Target, MobA-like NTP transferase domain-containing protein from Pseudoxanthomonas: MTREWRAVLLAGGRSSRMGTEKAALPWGDGTLLKHMRTLLLAAGANDVVVSGNHPQFDGIPDGMPDTGPMGALAQLAPRLQDGTWMVVPVDMPLLSADLLQALLATDAACACVEDHPLPMVLRIDARVRAVMDEIGACEERARSLRALQARLQARCMPAPPWRAALRNCNTPEAWSALRAMR

Starting minibinder: SKKYKSKDFTPFERRVAERELRELKELYAEVERRYAASGRTDPGLAALLRMLAELIRQYADALR

In silico complex, binder last:
């Protein structure tokens, strides 16, 4: 597949306190954010748009605090040109090019892995953009990636082949040890 | 939600799962060696072993 795609890396400031703190975690000779951005570019992303207050990566700060990943995505939408986007959280350091390739091979407007709202392929056109705006304007209870995915009839891939790639860095002791070995 | 079994995998997905299981077992062995060398007292290595063991079990179950 040779179609262009771009990535949104959700490294969220006030909409995700954990995301901002995780973005700065050491990884190799840099940070988790740098690792994730490098991973996406190496996998073939033509550009990586960083969500959050990260000036060294031209990050776009969240306009409203505590809006969650759907809120952050909706605030970014006017800056995202039509086309294929991979939306990625900052806290998946083992994310693999194979998983990204599998998601990109779907031909649906939206695709993700079962029980994992991220990473998510989102093929933005006028209709998808209208749905993003609509969900983004909902009250907090209804403003979720799951709601977006339901409206777009997201295709879900089975999780078991991808469990390692999808692991969040949520267990500080284990991830600290793993970082030290990298 | 339904649990997927190996018969639901595409050939590509199966190859990915088999590679991941092999690599996880190799990493587990390396971490175990480091943990033993530390006198089995490093809580980070212990936590990493538990995480890796869980992943290994999950892949092994899925590939049956």

All structures and binding changes were predicted computationally, and none was confirmed by measurement.

## Mutant 1: p.Ser1Gly + p.Tyr59Val

In the starting design, the initial template, Ser1 made no steady target contact. Tyr59, in helix 2, lay against target Pro161, Arg163 and Ala164 and hydrogen-bonded to their backbone. Modelling indicated greatly impaired binding, and the template was kept. The mutant could not be placed confidently on the target. Valine lacks tyrosine's ring and hydroxyl, a plausible cause, although the replacements were not tested separately.

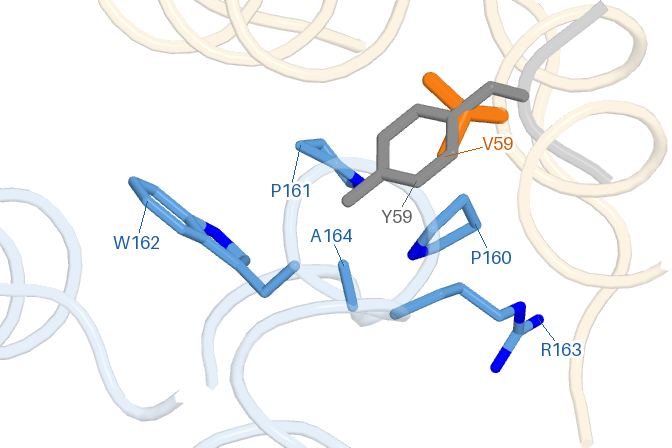
The p.Tyr59Val replacement, with the old side chain gray, the new one orange and target residues Pro160 to Ala164 blue. Each close-up shows one of several predicted models, with close polar atoms joined by dashes; some don't hold up in repeat predictions, and the text doesn't count them.

## Mutant 2: p.Val16Ala

Val16, in helix 1, touched target Asp98 and Trp162. The variant was predicted to lose affinity and was set aside. Alanine reached both residues, and binder Met51 and Leu55 gained contacts, but the smaller side chain probably covered the tryptophan less fully.

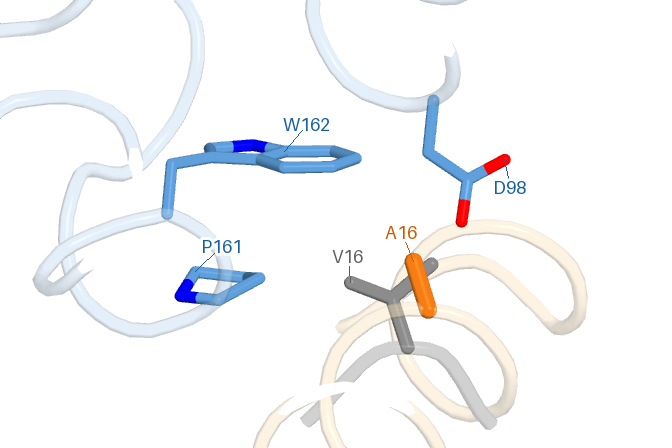
The p.Val16Ala replacement beside target Asp98, Pro161 and Trp162.

## Mutant 3: p.Glu30Arg

Glu30, in helix 1, rested against target Met181. With this replacement, the template was expected to be outperformed, and the mutant took its place. Arginine kept the contact and added a hydrogen bond to the backbone of Met181, while binder Ser1 reached target Glu114. Unlike glutamate, arginine can donate hydrogen bonds to a backbone carbonyl, which may have helped.

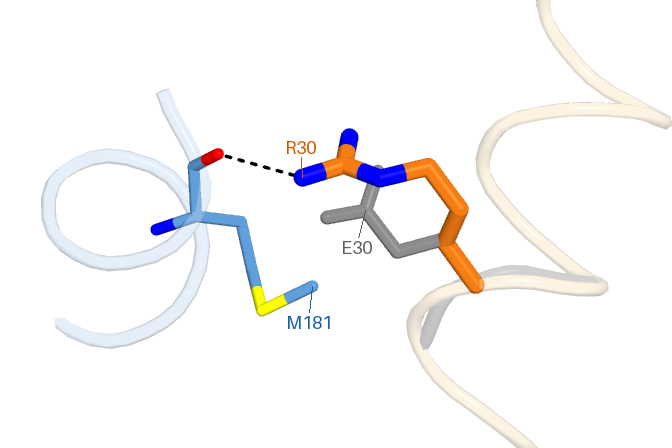
The p.Glu30Arg replacement beside target Met181.

## Mutant 4: p.Arg30Phe

Arg30 touched target Met181 and hydrogen-bonded to its backbone. The computed call was that binding was sharply down, so arginine stayed. No reliable bound arrangement emerged. A rigid ring with no hydrogen-bond donor may have suited this site less well than either flexible, charged side chain.

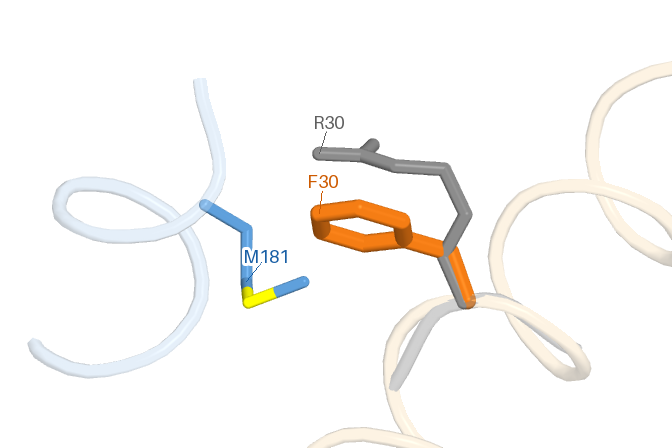
The p.Arg30Phe replacement, laid onto the template's pose, beside target Met181.

## Mutant 5: p.Glu54Trp

Glu54, in helix 2, formed a salt bridge with target Arg167. Model output showed essentially unaltered binding, and the template was retained. Tryptophan lay against the same arginine. Aromatic rings interact favorably with guanidinium groups, so this contact may have offset the lost salt bridge.

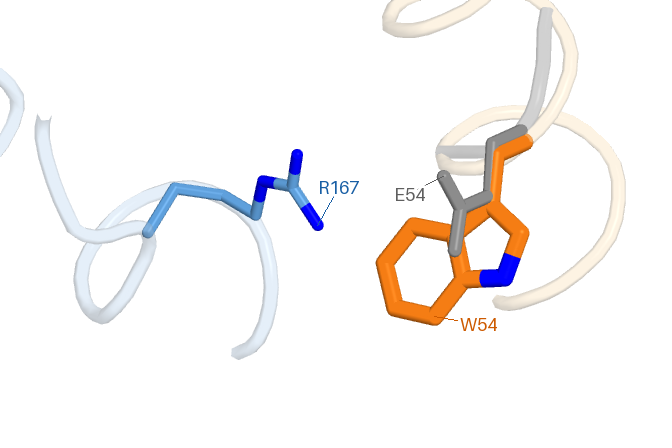
The p.Glu54Trp replacement beside target Arg167.

## Mutant 6: p.Gln58Tyr

Gln58, in helix 2, contacted target Arg163. The variant was predicted to lose much of its affinity and was dropped. Tyrosine kept that contact, reached target Pro160 and hydrogen-bonded to its backbone. Elsewhere, binder Leu24 and Arg34 gained contacts, but Phe12 left target Asp98, and Ser1 left target Glu114 and Asp115. Accommodating the ring may have shifted the binder at a cost that the new contacts did not repay.

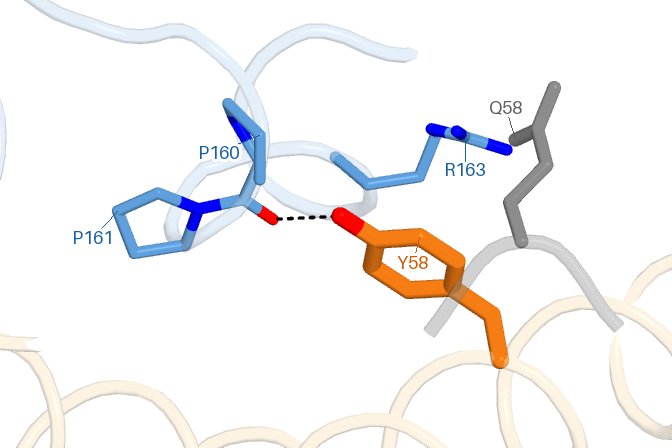
The p.Gln58Tyr replacement beside target Pro160, Pro161 and Arg163.

## Mutant 7: p.Phe9Arg

Phe9, in the loop before helix 1, lay against target Pro160 and Pro161. With arginine there, the template was expected to remain by far the better binder, and it was kept. The mutant's position on the target was uncertain. Proline rings pair well with aromatic faces, and a flexible, charged side chain was probably a poor substitute.

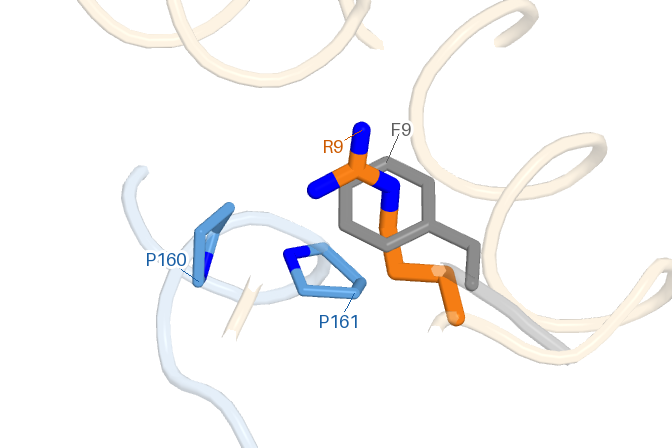
The p.Phe9Arg replacement beside target Pro160 and Pro161.

## Mutant 8: p.Leu48Ala

Leu48, in helix 2, touched target Ala174, Ala177 and Leu178. Predicted binding was up, and the mutant became the template. Alanine touched only Ala177, but binder Leu27 now reached target Met181, Ala47 reached target Ala177, and Arg34 hydrogen-bonded to the backbone of target Ala180. Binder Ser1 lost its contacts and Arg30 its hydrogen bond. The smaller side chain may have let both binder helices settle more favorably against the target's C-terminal helix.

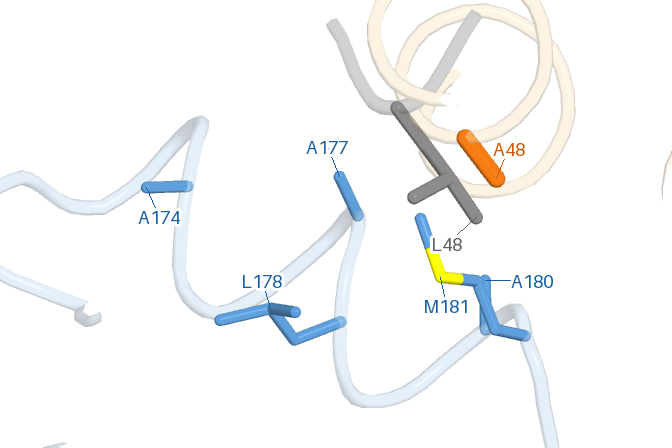
The p.Leu48Ala replacement beside target Ala174, Ala177, Leu178, Ala180 and Met181.

## Mutant 9: p.Phe9Ala + p.Phe12Tyr

Phe9 covered target Pro160 and Pro161, while Phe12, in helix 1, touched target Asp98 and Trp162. Modelling indicated severely impaired binding, and neither replacement was kept. No dependable complex was obtained. Removing the ring from the proline pair was a plausible cause, as with p.Phe9Arg, but an effect of the added hydroxyl at position 12 could not be excluded.

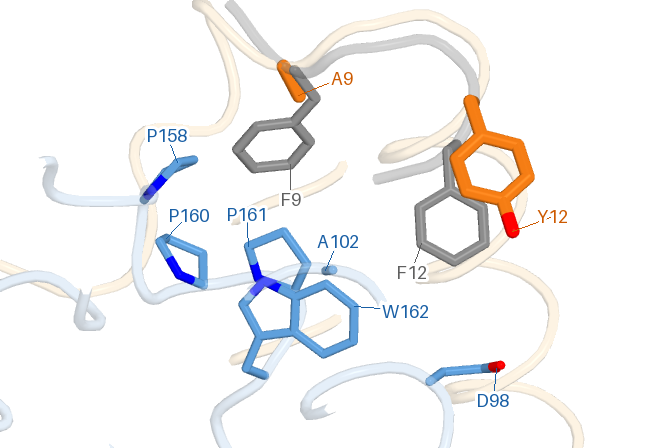
The p.Phe9Ala + p.Phe12Tyr replacements, laid onto the template's pose, near target Asp98, Pro160, Pro161 and Trp162.

## Mutant 10: p.Met51Tyr

Met51, in helix 2, lay among target Arg167, Ala174, Ala177, Leu178 and Met181. The variant was predicted to suffer a large loss of affinity and was not retained. Tyrosine no longer reached Leu178 or Met181, and binder Ala47 parted from target Ala177. Flexible methionine probably followed this largely nonpolar surface better than a rigid ring could.

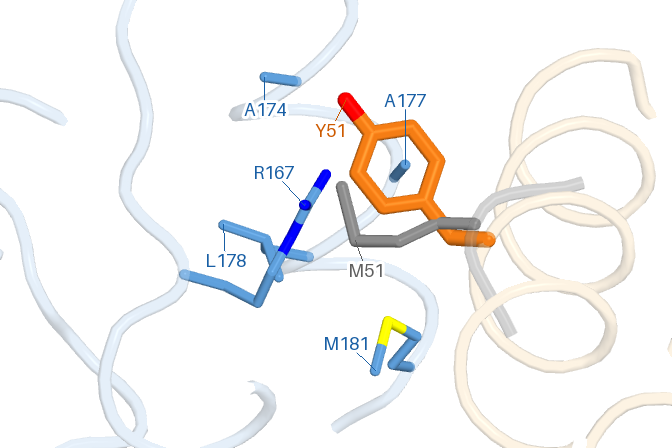
The p.Met51Tyr replacement beside target Arg167, Ala174, Ala177, Leu178 and Met181.

## Mutant 11: p.Arg64Gln

Arg64, at the binder's C terminus, had no persistent contact with the target. With glutamine there, the template was expected to be roughly matched as a binder, and it stayed unchanged. Glutamine also lacked a steady partner, consistent with a position outside the interface.

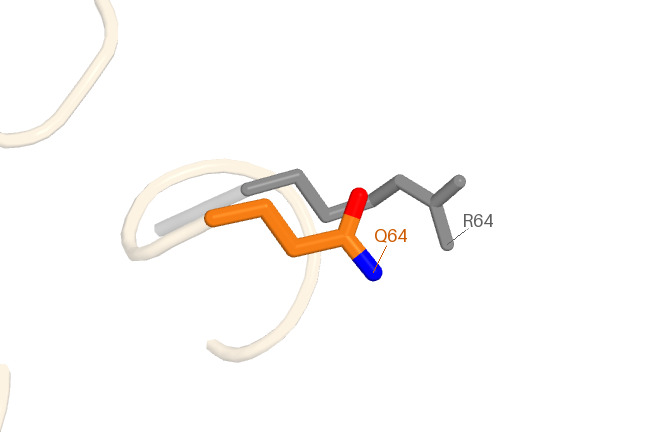
The p.Arg64Gln replacement, with no target residue near enough to be drawn.

## Mutant 12: p.Glu13Lys

Glu13, in helix 1, touched target Pro158 and Pro161. The computed call was a steep fall in binding, so glutamate was kept. The mutant had no well-defined placement. A positive charge may have been unwelcome near the target segment bearing Arg163, but Glu13 had formed no salt bridge with the target, and its contacts did not explain so large a loss.

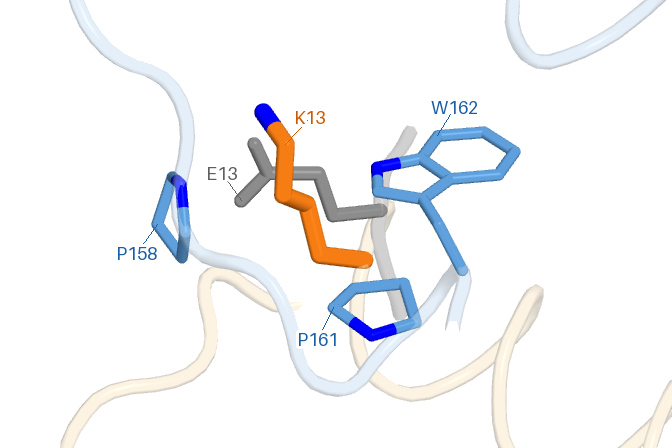
The p.Glu13Lys replacement beside target Pro158, Pro161 and Trp162.

## Mutant 13: p.Ala62Trp

Ala62, in helix 2, only grazed target Pro160. Model output showed impaired binding, and the template was retained. Tryptophan lay against target Pro160 and Pro161, while binder Glu13 and Ala17 lost contact with target Pro158 and Pro161, respectively. The bulky ring may have displaced helix 1 from this loop.

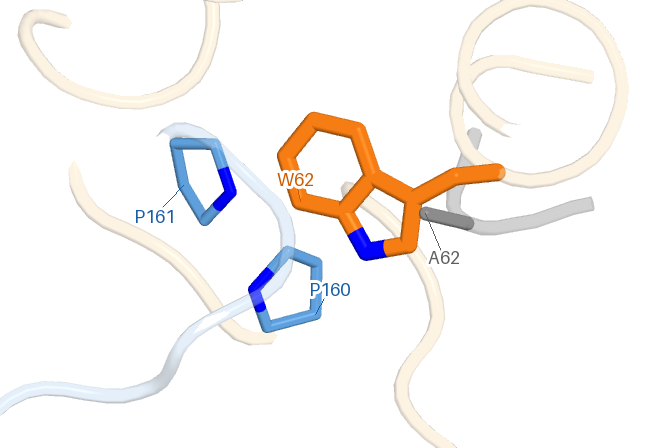
The p.Ala62Trp replacement beside target Pro160 and Pro161.

## Mutant 14: p.Ala47Leu

Ala47, in helix 2, touched target Ala177. The variant was predicted to keep about the affinity of the template and was not adopted. Leucine additionally reached target Glu173, whose salt bridge with binder Arg50 disappeared. The gain and loss may have cancelled.

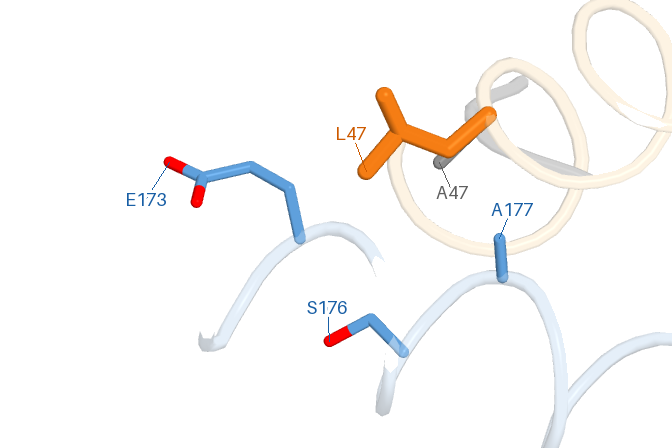
The p.Ala47Leu replacement beside target Glu173, Ser176 and Ala177.

## Mutant 15: p.Ser6Arg + p.Arg14Gln

Neither Ser6, in the binder's N-terminal loop, nor Arg14, in helix 1, touched the target steadily. With both replaced, the template was expected to be outperformed, and the pair was carried forward. The new side chains made no lasting target contact either, and binder Arg50 lost its salt bridge with target Glu173. The contacts did not explain the gain, and neither replacement could be credited alone.

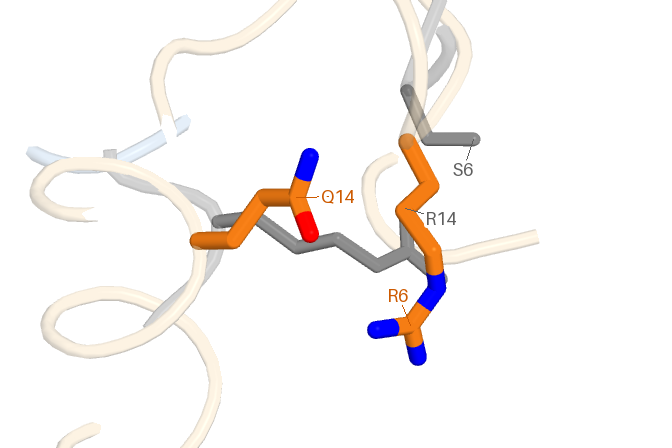
The p.Ser6Arg + p.Arg14Gln replacements, with no target residue near enough to be drawn.

## Mutant 16: p.Tyr59Ile

Tyr59 rested against target Pro161, Arg163 and Ala164 and hydrogen-bonded to their backbone. Predicted binding was down, and tyrosine stayed. Isoleucine only brushed target Pro160. Binder Leu24 and Ala62 gained contacts and Arg50 regained its salt bridge, apparently without compensating. As with the earlier valine, a short, branched side chain probably could not reproduce tyrosine's reach or hydrogen bonding.

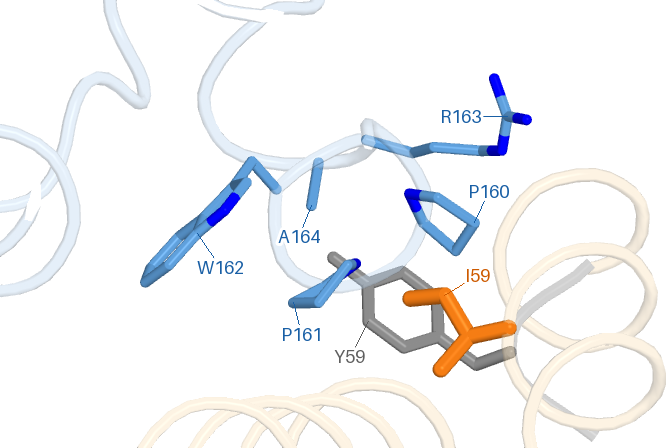
The p.Tyr59Ile replacement beside target residues Pro160 to Ala164.

## Mutant 17: p.Glu13Trp + p.Glu20Trp

In helix 1, Glu13 touched target Pro161, and Glu20 made marginal contact with target Pro161 and Ala164. Modelling indicated impaired binding, and the template was kept. Trp13 reached target Ala102, Met157, Pro161 and Trp162, and Trp20 lay against target Ala164 and Ala165. Binder Val16 and Leu24 also gained contacts, but Phe12 and Val16 left target Asp98, and Phe9 left target Pro158. The added bulk may have disturbed the existing fit, though the share of each replacement was unresolved.

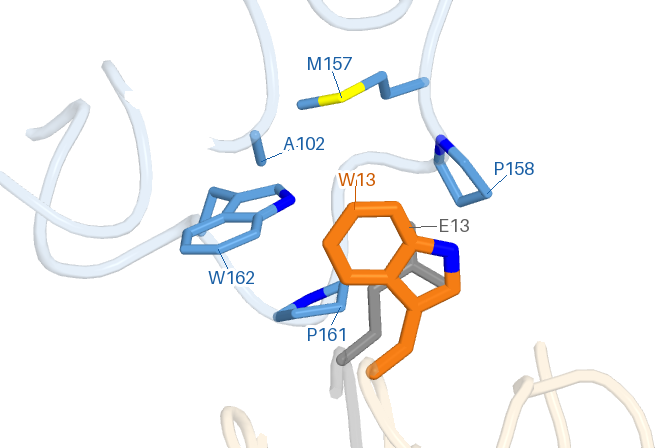
The p.Glu13Trp replacement beside target Ala102, Met157, Pro158, Pro161 and Trp162.

## Final design and target preferences

The best design was mutant 15, which carried p.Ser6Arg + p.Arg14Gln + p.Glu30Arg + p.Leu48Ala. It was predicted to bind far better than the starting design, with a confidently modelled interface.

Final sequence: SKKYKRKDFTPFEQRVAERELRELKELYARVERRYAASGRTDPGLAAALRMLAELIRQYADALR

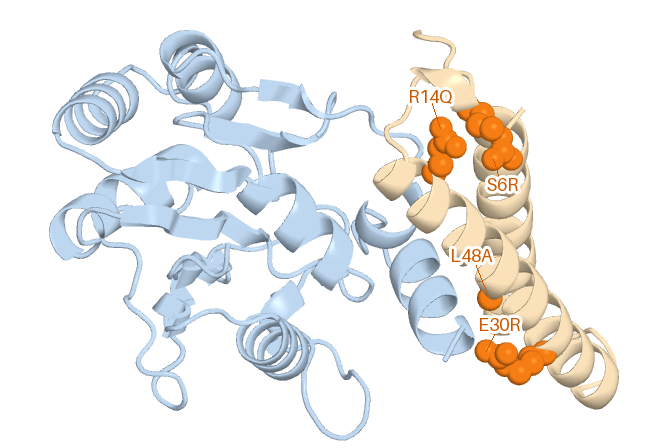
The final complex, with the target pale blue, the binder pale orange and side chains differing from the start as orange spheres.

Along target residues Pro158 to Ala164, the predictions favored aromatic side chains on the binder: phenylalanine at position 9 against the prolines, and tyrosine at 59 for both packing and backbone hydrogen bonds. Binder Tyr4 also lay there and hydrogen-bonded to target Glu114, but was never varied. Binder Phe12, Val16 and Arg19 met the patch around target Asp98 and Trp162, with valine preferred to alanine at 16.

Against the target's C-terminal helix, the predictions favored a small residue at binder position 48 and flexible methionine at 51. Arginine fared best at 30, although its hydrogen bond did not persist. Positions 47, 54 and 64 tolerated the replacements tried, and Arg6 with Gln14 was favored for unexplained reasons.

The predictions disfavored lysine at binder position 13, the loss of the ring at 9 or 59, and the aromatic replacements tried at 30, 51, 58, 62, or 13 and 20 together. Added bulk often made local contacts while costing others elsewhere, so the fit of the whole binder appeared to matter more than the reach of any new side chain.